Target, a cytoplasmic protein from Pseudomonadota: MSEPLVHDHEGRDYYRAHQYSSCHRKQIERSEVCGCFYCLSVFPPTQIEEWLREGDGTALCPECSIDSVIGSASGFPITREFLQKMHDYWFAGA

Starting design, a minibinder of 67 residues: NKKERRKKMLLELIEKLPENFAKEIEEVLEKVRNEGMSKEEGEAEIDDILFRAAIQIGKLINRLKSL

Backbone model:
Amino acid sequence: MSEPLVHDHEGRDYYRAHQYSSCHRKQIERSEVCGCFYCLSVFPPTQIEEWLREGDGTALCPECSIDSVIGSASGFPITREFLQKMHDYWFAGA
Amino acid sequence: NKKERRKKMLLELIEKLPENFAKEIEEVLEKVRNEGMSKEEGEAEIDDILFRAAIQIGKLINRLKSL
Repeated sequence: MSEPLVHDHEGRDYYRAHQYSSCHRKQIERSEVCGCFYCLSVFPPTQIEEWLREGDGTALCPECSIDSVIGSASGFPITREFLQKMHDYWFAGA
Repeated sequence: NKKERRKKMLLELIEKLPENFAKEIEEVLEKVRNEGMSKEEGEAEIDDILFRAAIQIGKLINRLKSL
């Protein structure tokens, strides 16, 4: 009764935030700040130099080139703490 | 070569991710064996780990193929 199940609030947030890391060029371009949940870098959207051709575009992180970029327009906080938790969830501390 | 550096990075990540997800599975098994986690909760946790691993490893493999 006291232990959370697989789909607790934190897991649902990280799953939902991951969905904002692809096919998201329009959202990224209207964001004030972006973050990469692989390398934890934070940058304005204007630093993004490469986009995968899928949907309206998927950003590659300008620092590490992994397609793990989320923008502030997603509604998720672009903070070191949130990005670290996303990293742990999706990259298992890699 | 920029494309070759990205390919090498993706290959290293694809090799490392299964190891790290396997560590998460071992930690759950330890909790079931020694720390009072129920078998049912352990199975649910492992299912979640496998689901996340499949999504991420599959995505990275697709990125490697598209280089």

The site combines an aromatic surface with acidic loops. The binder's first helix lays Met9, Leu13 and Leu17 against target Tyr38 and Phe91, then runs alongside the target's tail, Ala92 to Ala94. Its second helix meets target Tyr15, His18, Tyr89 and Trp90, and ends with basic side chains facing target Glu54 and Asp67.

All structures and changes in binding described here are computational predictions, not experimental observations. Each design applies one or more swaps to the baseline, the best binder so far, and is compared with it.

## Design 1: position 65

With p.Lys65Leu, predicted affinity increases. This position, near the end of the binder's second helix, makes no lasting contact with the target as either lysine or leucine, so the contacts do not explain the gain. Leucine removes a positive charge and suits helices, which might help the binder indirectly. Leu65 joins the baseline.

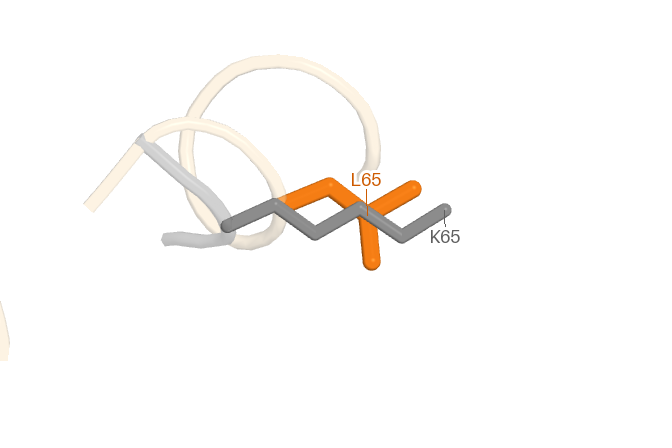
The p.Lys65Leu swap, with the old side chain in gray and the new one in orange; target residues, blue in the close-ups, are too distant to appear here. Only one of the repeated predictions is pictured each time, with dashes for its possible hydrogen bonds; the text counts only contacts that most of the models share.

## Design 2: positions 44 and 51

The pair p.Ala44Asn/p.Phe51Val leaves predicted binding about the same. In the second helix, Asn44 rests against target His7 as alanine did. Valine, much shorter than phenylalanine, gives up the ring's contacts with target Pro4 and Tyr15, while binder Arg5 gains a hydrogen bond to the backbone of target Glu63. The ring may contribute little, although the changes could offset one another. Neither swap is kept.

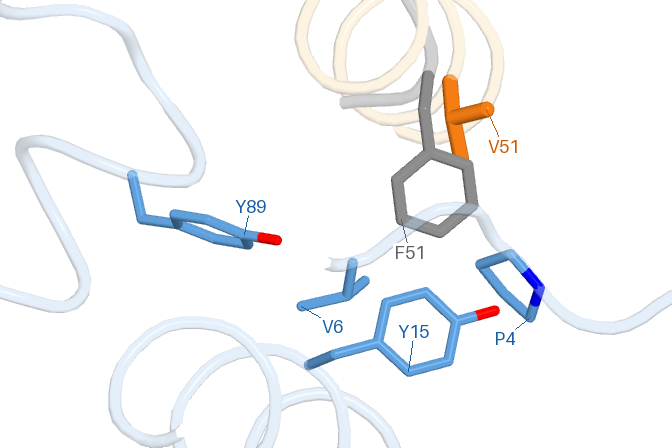
The p.Phe51Val swap beside target Pro4, Val6, Tyr15 and Tyr89.

## Design 3: positions 13 and 24

Predicted binding is weaker with p.Leu13Phe/p.Glu24Ala, both in the first helix. Phe13 retains leucine's contacts with target Tyr38 and Phe91 and adds Ile66. Glu24 only grazed target Asp88 and Ala92, and alanine keeps just the latter contact.

The binder also shifts on the target. Its Arg6 gains a salt bridge to target Glu49 but loses its hold on Leu60 and the Ser65 backbone, and its Asn20 loses a hydrogen bond to the backbone of target Ala92. New contacts from binder Phe21 to target Phe91 and from binder Lys59 to target His18 do not make up the difference. The bulkier ring may force the shift, but neither swap is tested alone. The baseline stands.

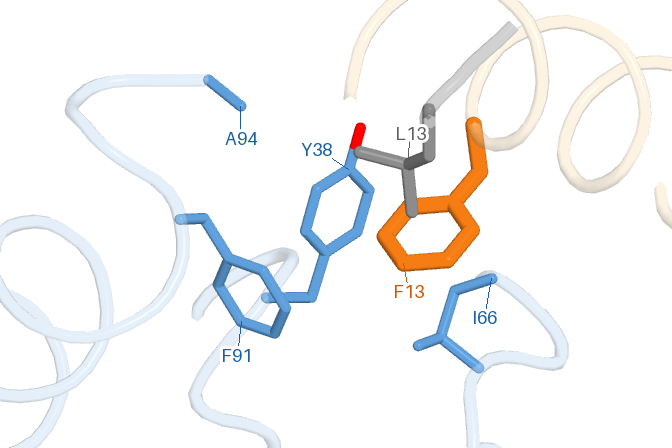
The p.Leu13Phe swap among target Tyr38, Ile66, Phe91 and Ala94.

## Design 4: position 59

The swap p.Lys59Arg is predicted to stabilize the complex. Lysine at this second-helix position forms a salt bridge with target Asp67 and a hydrogen bond to its backbone. Arginine preserves these, lies against target His18, and adds hydrogen bonds to the side chain and backbone of target Ser21. Since the charge is unchanged, the advantage probably comes from the flat guanidinium group, which reaches farther and donates hydrogen bonds in several directions. Arg59 is carried forward.

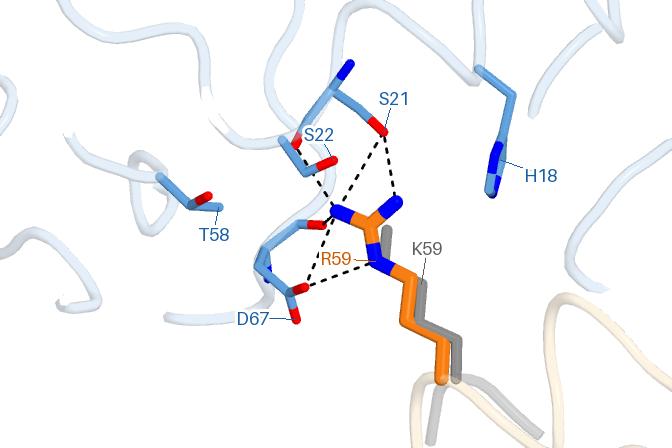
The p.Lys59Arg swap with target His18, Ser21, Ser22, Thr58 and Asp67.

## Design 5: positions 20 and 51

Predicted affinity holds steady with p.Asn20Gly/p.Phe51Gln. Glycine in the first helix loses asparagine's hydrogen bond to the backbone of target Ala92 and only brushes that residue. In the second helix, Gln51 stays against target Tyr15 and adds a hydrogen bond to it. Loss and gain may cancel, or both may be minor. The swaps are set aside.

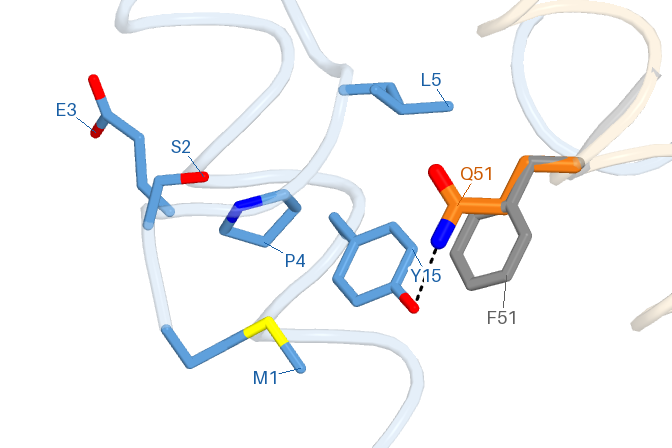
The p.Phe51Gln swap near target Tyr15 and the stretch from Met1 to Leu5.

## Design 6: position 44

The swap p.Ala44Met makes no appreciable difference to predicted binding. In this comparison, neither side chain holds a steady contact with the target. Methionine offers more hydrophobic surface, but apparently finds nowhere on the target to bury it. The baseline keeps Ala44.

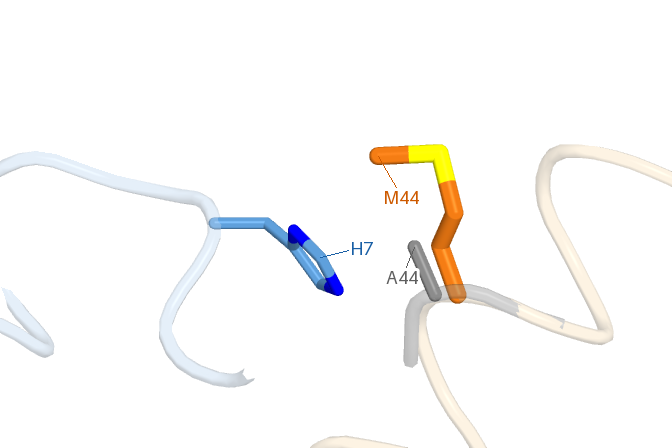
The p.Ala44Met swap and target His7.

## Design 7: position 63

With p.Arg63Gln, predicted affinity is essentially unchanged. Near the end of the second helix, arginine forms salt bridges with target Glu54 and Asp67. Glutamine loses these, but remains against target Leu52 and Asp67 and hydrogen-bonds to the backbone of Ser65 and Asp67.

Elsewhere, binder Arg6 trades target Leu60 and the Ser65 backbone for Glu50 and the Ser65 side chain. Binder Leu60 meets target Ile66, and binder Lys2 loses its salt bridge to target Glu49. Neutral hydrogen bonds and these adjustments seem able to replace the lost charge pairing. Arg63 stays.

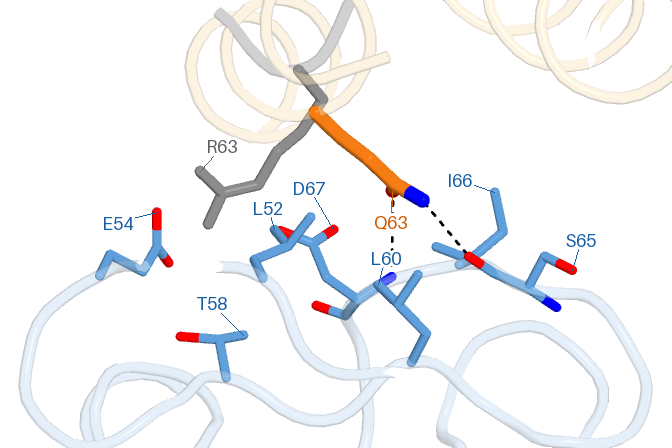
The p.Arg63Gln swap facing target residues that include Leu52, Glu54, Ser65 and Asp67.

## Design 8: position 41

Predicted binding is much the same after p.Glu41Asp. The swap shortens an acidic side chain in the second helix while preserving its charge. Neither version engages the target in a lasting way, which fits the lack of effect. The baseline is unchanged.

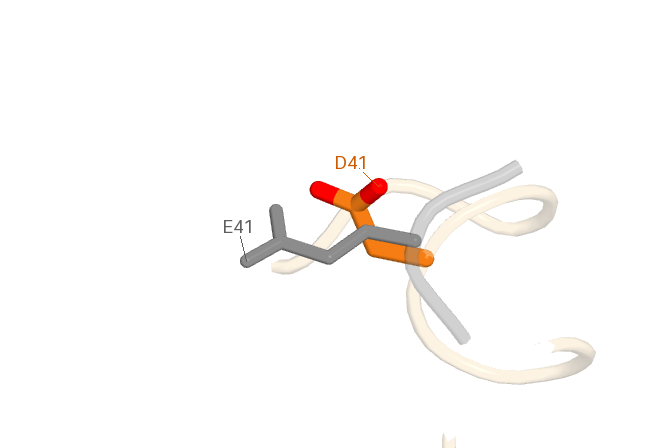
The p.Glu41Asp swap, with no target residue near enough to draw.

## Design 9: position 51

The swap p.Phe51Asp is predicted neither to stabilize nor to destabilize the complex. Phenylalanine leans on target Tyr15, whereas the small, charged aspartate scarcely reaches it. With no accompanying swap to mask a loss, this is clearer evidence that the ring is dispensable, in agreement with the valine and glutamine variants. Phe51 remains in the baseline.

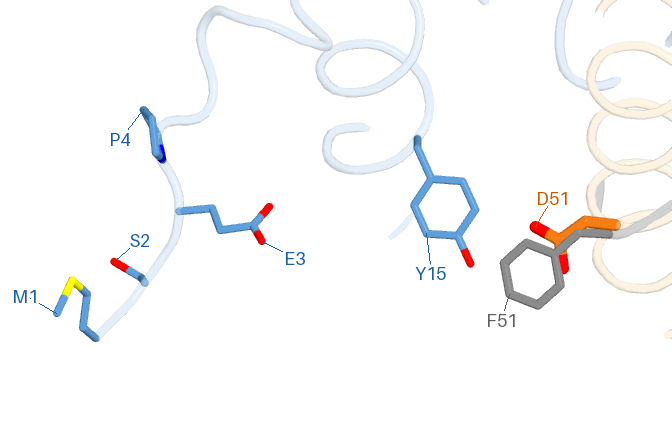
The p.Phe51Asp swap near target Met1, Ser2, Glu3, Pro4 and Tyr15.

## Design 10: positions 16 and 20

Predicted binding is stronger with p.Lys16Met/p.Asn20Tyr. Both lie in the first helix, beside the target's tail. Met16 loses lysine's faint contact with target Ala94. Tyr20 gives up asparagine's hydrogen bond to the backbone of target Ala92, but spreads across Ala92, Gly93 and Ala94. Binder Glu24 also settles against target Ala92, while binder Met9 leaves target Cys64 and Ile66.

Small residues leave the backbone accessible to a flat ring, which may suit tyrosine here. Methionine could also help by removing a charge, so the credit belongs to the pair. Both enter the baseline.

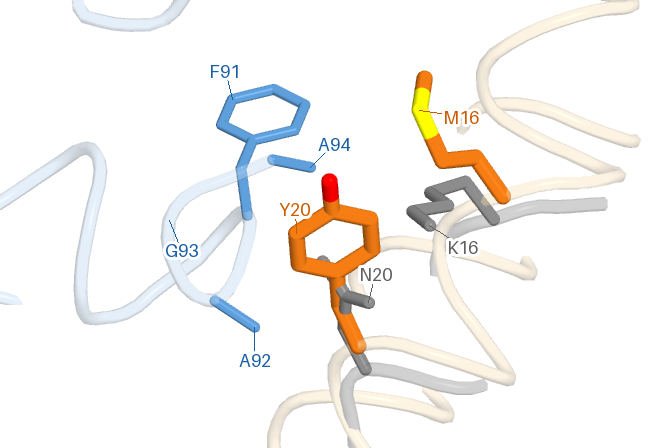
The p.Lys16Met/p.Asn20Tyr swaps alongside target Phe91, Ala92, Gly93 and Ala94.

## Design 11: position 52

With p.Arg52Trp, predicted affinity decreases sharply. Arg52, in the second helix, lies along target Tyr89 and Trp90 and donates a hydrogen bond to the Tyr89 backbone. The tryptophan variant cannot be placed reliably on the target, so its contacts are unknown. A rigid, bulky indole plausibly cannot match arginine's ability to follow an aromatic surface while reaching a backbone carbonyl. The baseline retains Arg52.

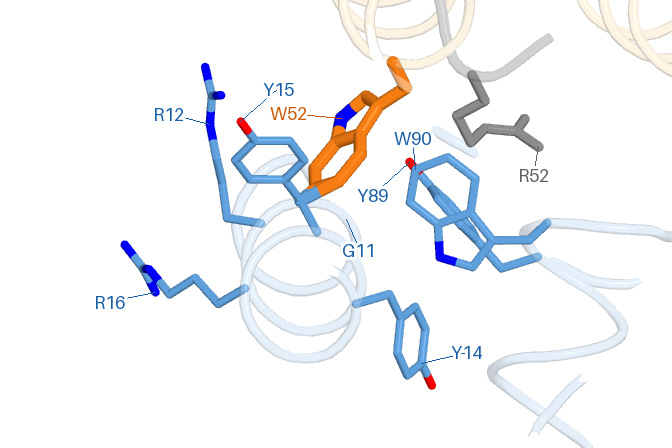
The p.Arg52Trp swap with target residues that include Arg12, Tyr15, Arg16, Tyr89 and Trp90.

## Design 12: position 25

The swap p.Ile25Val leaves predicted affinity about where it was. This first-helix residue has no persistent target contact before or after shortening. Elsewhere, binder Met9 moves from target Tyr38 to Ile66, binder Leu13 loses target Phe91, and binder Arg5 loses its hydrogen bond to the backbone of target Glu63, all without a clear net effect. The swap is not kept.

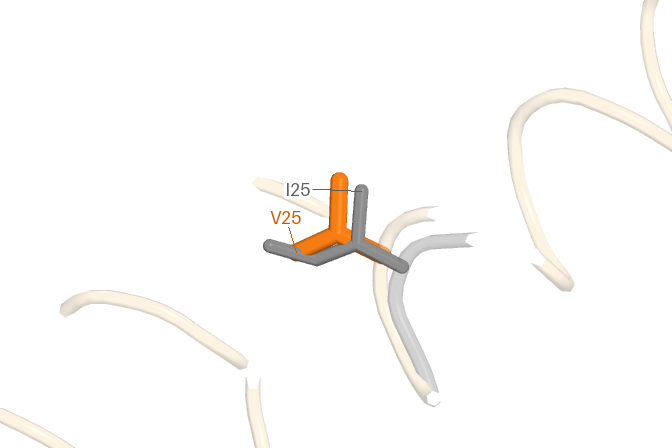
The p.Ile25Val swap, with no target residue in drawing range.

## Design 13: positions 9 and 20

Predicted binding stays level with p.Met9Leu/p.Tyr20Gln. Leu9 keeps the contact with target Tyr38 and adds Ile66. Gln20 covers only Ala92 of the target's tail, and binder Glu24 loses its contact there, while binder Asp48 gains a hydrogen bond to target Tyr15. The gains may compensate for reduced coverage of the tail, or the tyrosine ring may not be essential. Met9 and Tyr20 stay.

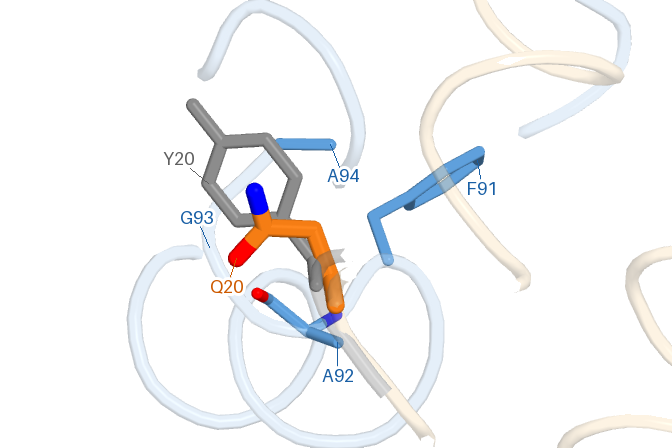
The p.Tyr20Gln swap alongside target Phe91, Ala92, Gly93 and Ala94.

## Design 14: position 41

No clear change in predicted affinity follows p.Glu41Thr. Threonine, like glutamate, makes no sustained target contact. Binder Met9 picks up target Ile66, and binder Arg5 releases the backbone of target Glu63. Together with the aspartate variant, this suggests that neither length nor charge matters much at position 41. The baseline stands.

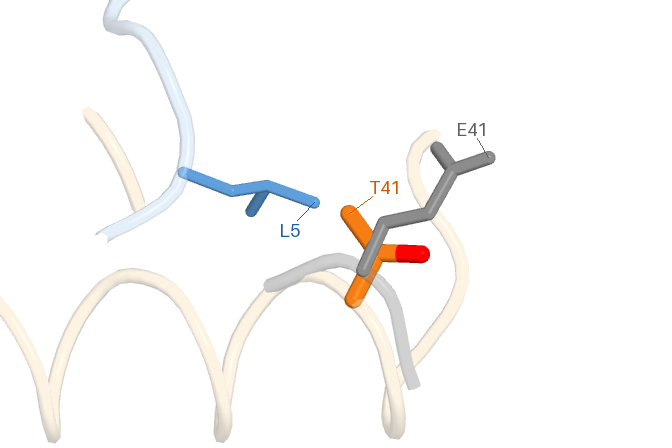
The p.Glu41Thr swap and target Leu5.

## Design 15: position 9

With p.Met9Val, the predicted stability of the complex is about the same. Methionine contacts target Tyr38, whereas the shorter, branched valine contacts target Ile66. The hydrogen bond from binder Arg5 to target Glu63 is again absent. As the leucine variant also suggests, this hydrophobic patch seems to accept several shapes. Met9 is retained.

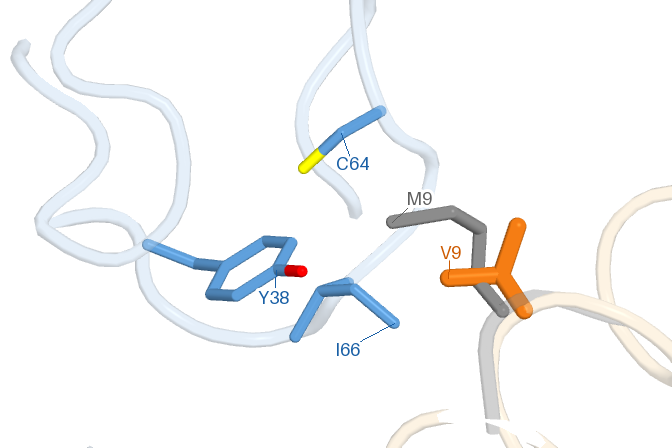
The p.Met9Val swap among target Tyr38, Cys64 and Ile66.

## Design 16: position 45

The swap p.Glu45Ser is neutral for predicted binding. Glutamate in the second helix only skims target Val6, and serine makes no lasting contact, so there appears to be little to lose. Binder Arg5 once more lets go of the target's Glu63 backbone at no evident cost. The swap is dropped.

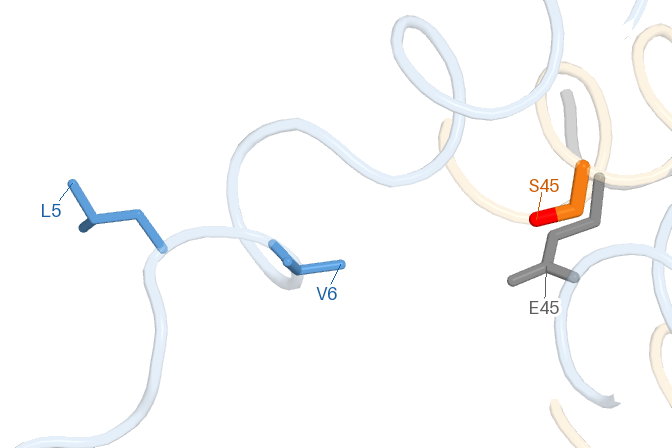
The p.Glu45Ser swap near target Leu5 and Val6.

## Design 17: position 59

The swap p.Arg59Lys is predicted to destabilize the complex. Lysine keeps the salt bridge and backbone hydrogen bond with target Asp67, and here also bonds to the side chain of target Ser21. It lacks arginine's contact with target His18 and its bond to the Ser21 backbone. Binder Arg5 and Met9 also lose target Glu63 and Tyr38, respectively. This reversal of design 4 supports the inference that the site rewards arginine's shape and hydrogen bonding beyond its charge. Arg59 stays.

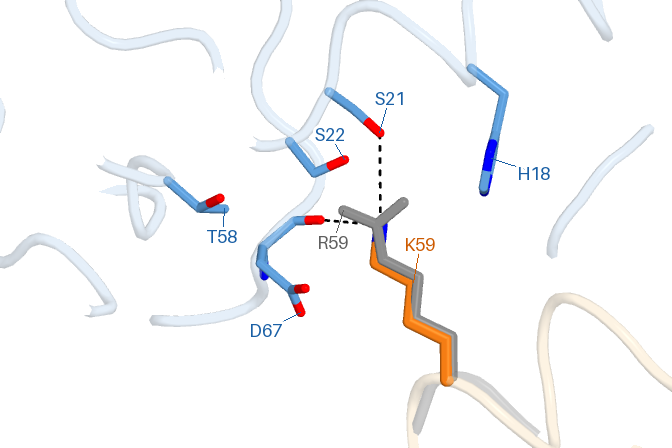
The p.Arg59Lys swap with target His18, Ser21, Ser22, Thr58 and Asp67.

## The resulting binder

The best design overall is design 10, which carries p.Lys16Met/p.Asn20Tyr/p.Lys59Arg/p.Lys65Leu. Its predicted binding is far stronger than that of the starting design, and its interface is modelled with confidence.

Final sequence: NKKERRKKMLLELIEMLPEYFAKEIEEVLEKVRNEGMSKEEGEAEIDDILFRAAIQIGRLINRLLSL

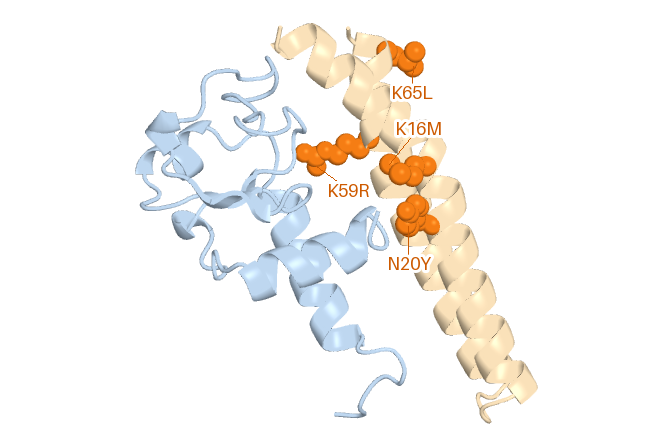
The whole final complex, with the target in pale blue, the binder in pale orange and the side chains that differ from the start as orange spheres.

## What the target asks of a binder

On the binder's second helix, the predictions favor arginine at position 52, against target Tyr89 and Trp90, and at position 59, linking target His18, Ser21 and Asp67. Between them, binder Ile55 contacts target Trp90 and binder Gln56 hydrogen-bonds to target His18, although neither is varied. Position 63 accepts either arginine or glutamine beside target Asp67.

On the first helix, the favored design presents aliphatic side chains at positions 9, 13 and 17 to target Tyr38, Ile66 and Phe91, with methionine, leucine or valine tolerated at 9. Binder Tyr20 along the target's tail is favored in combination with Met16. Away from the interface, binder Leu65 is favored for reasons the contacts do not reveal.

The swaps tried at binder positions 25, 41, 44, 45 and 51 offer no predicted gain. The predictions argue against lysine at 59, against phenylalanine at 13 combined with alanine at 24, and most strongly against tryptophan at 52.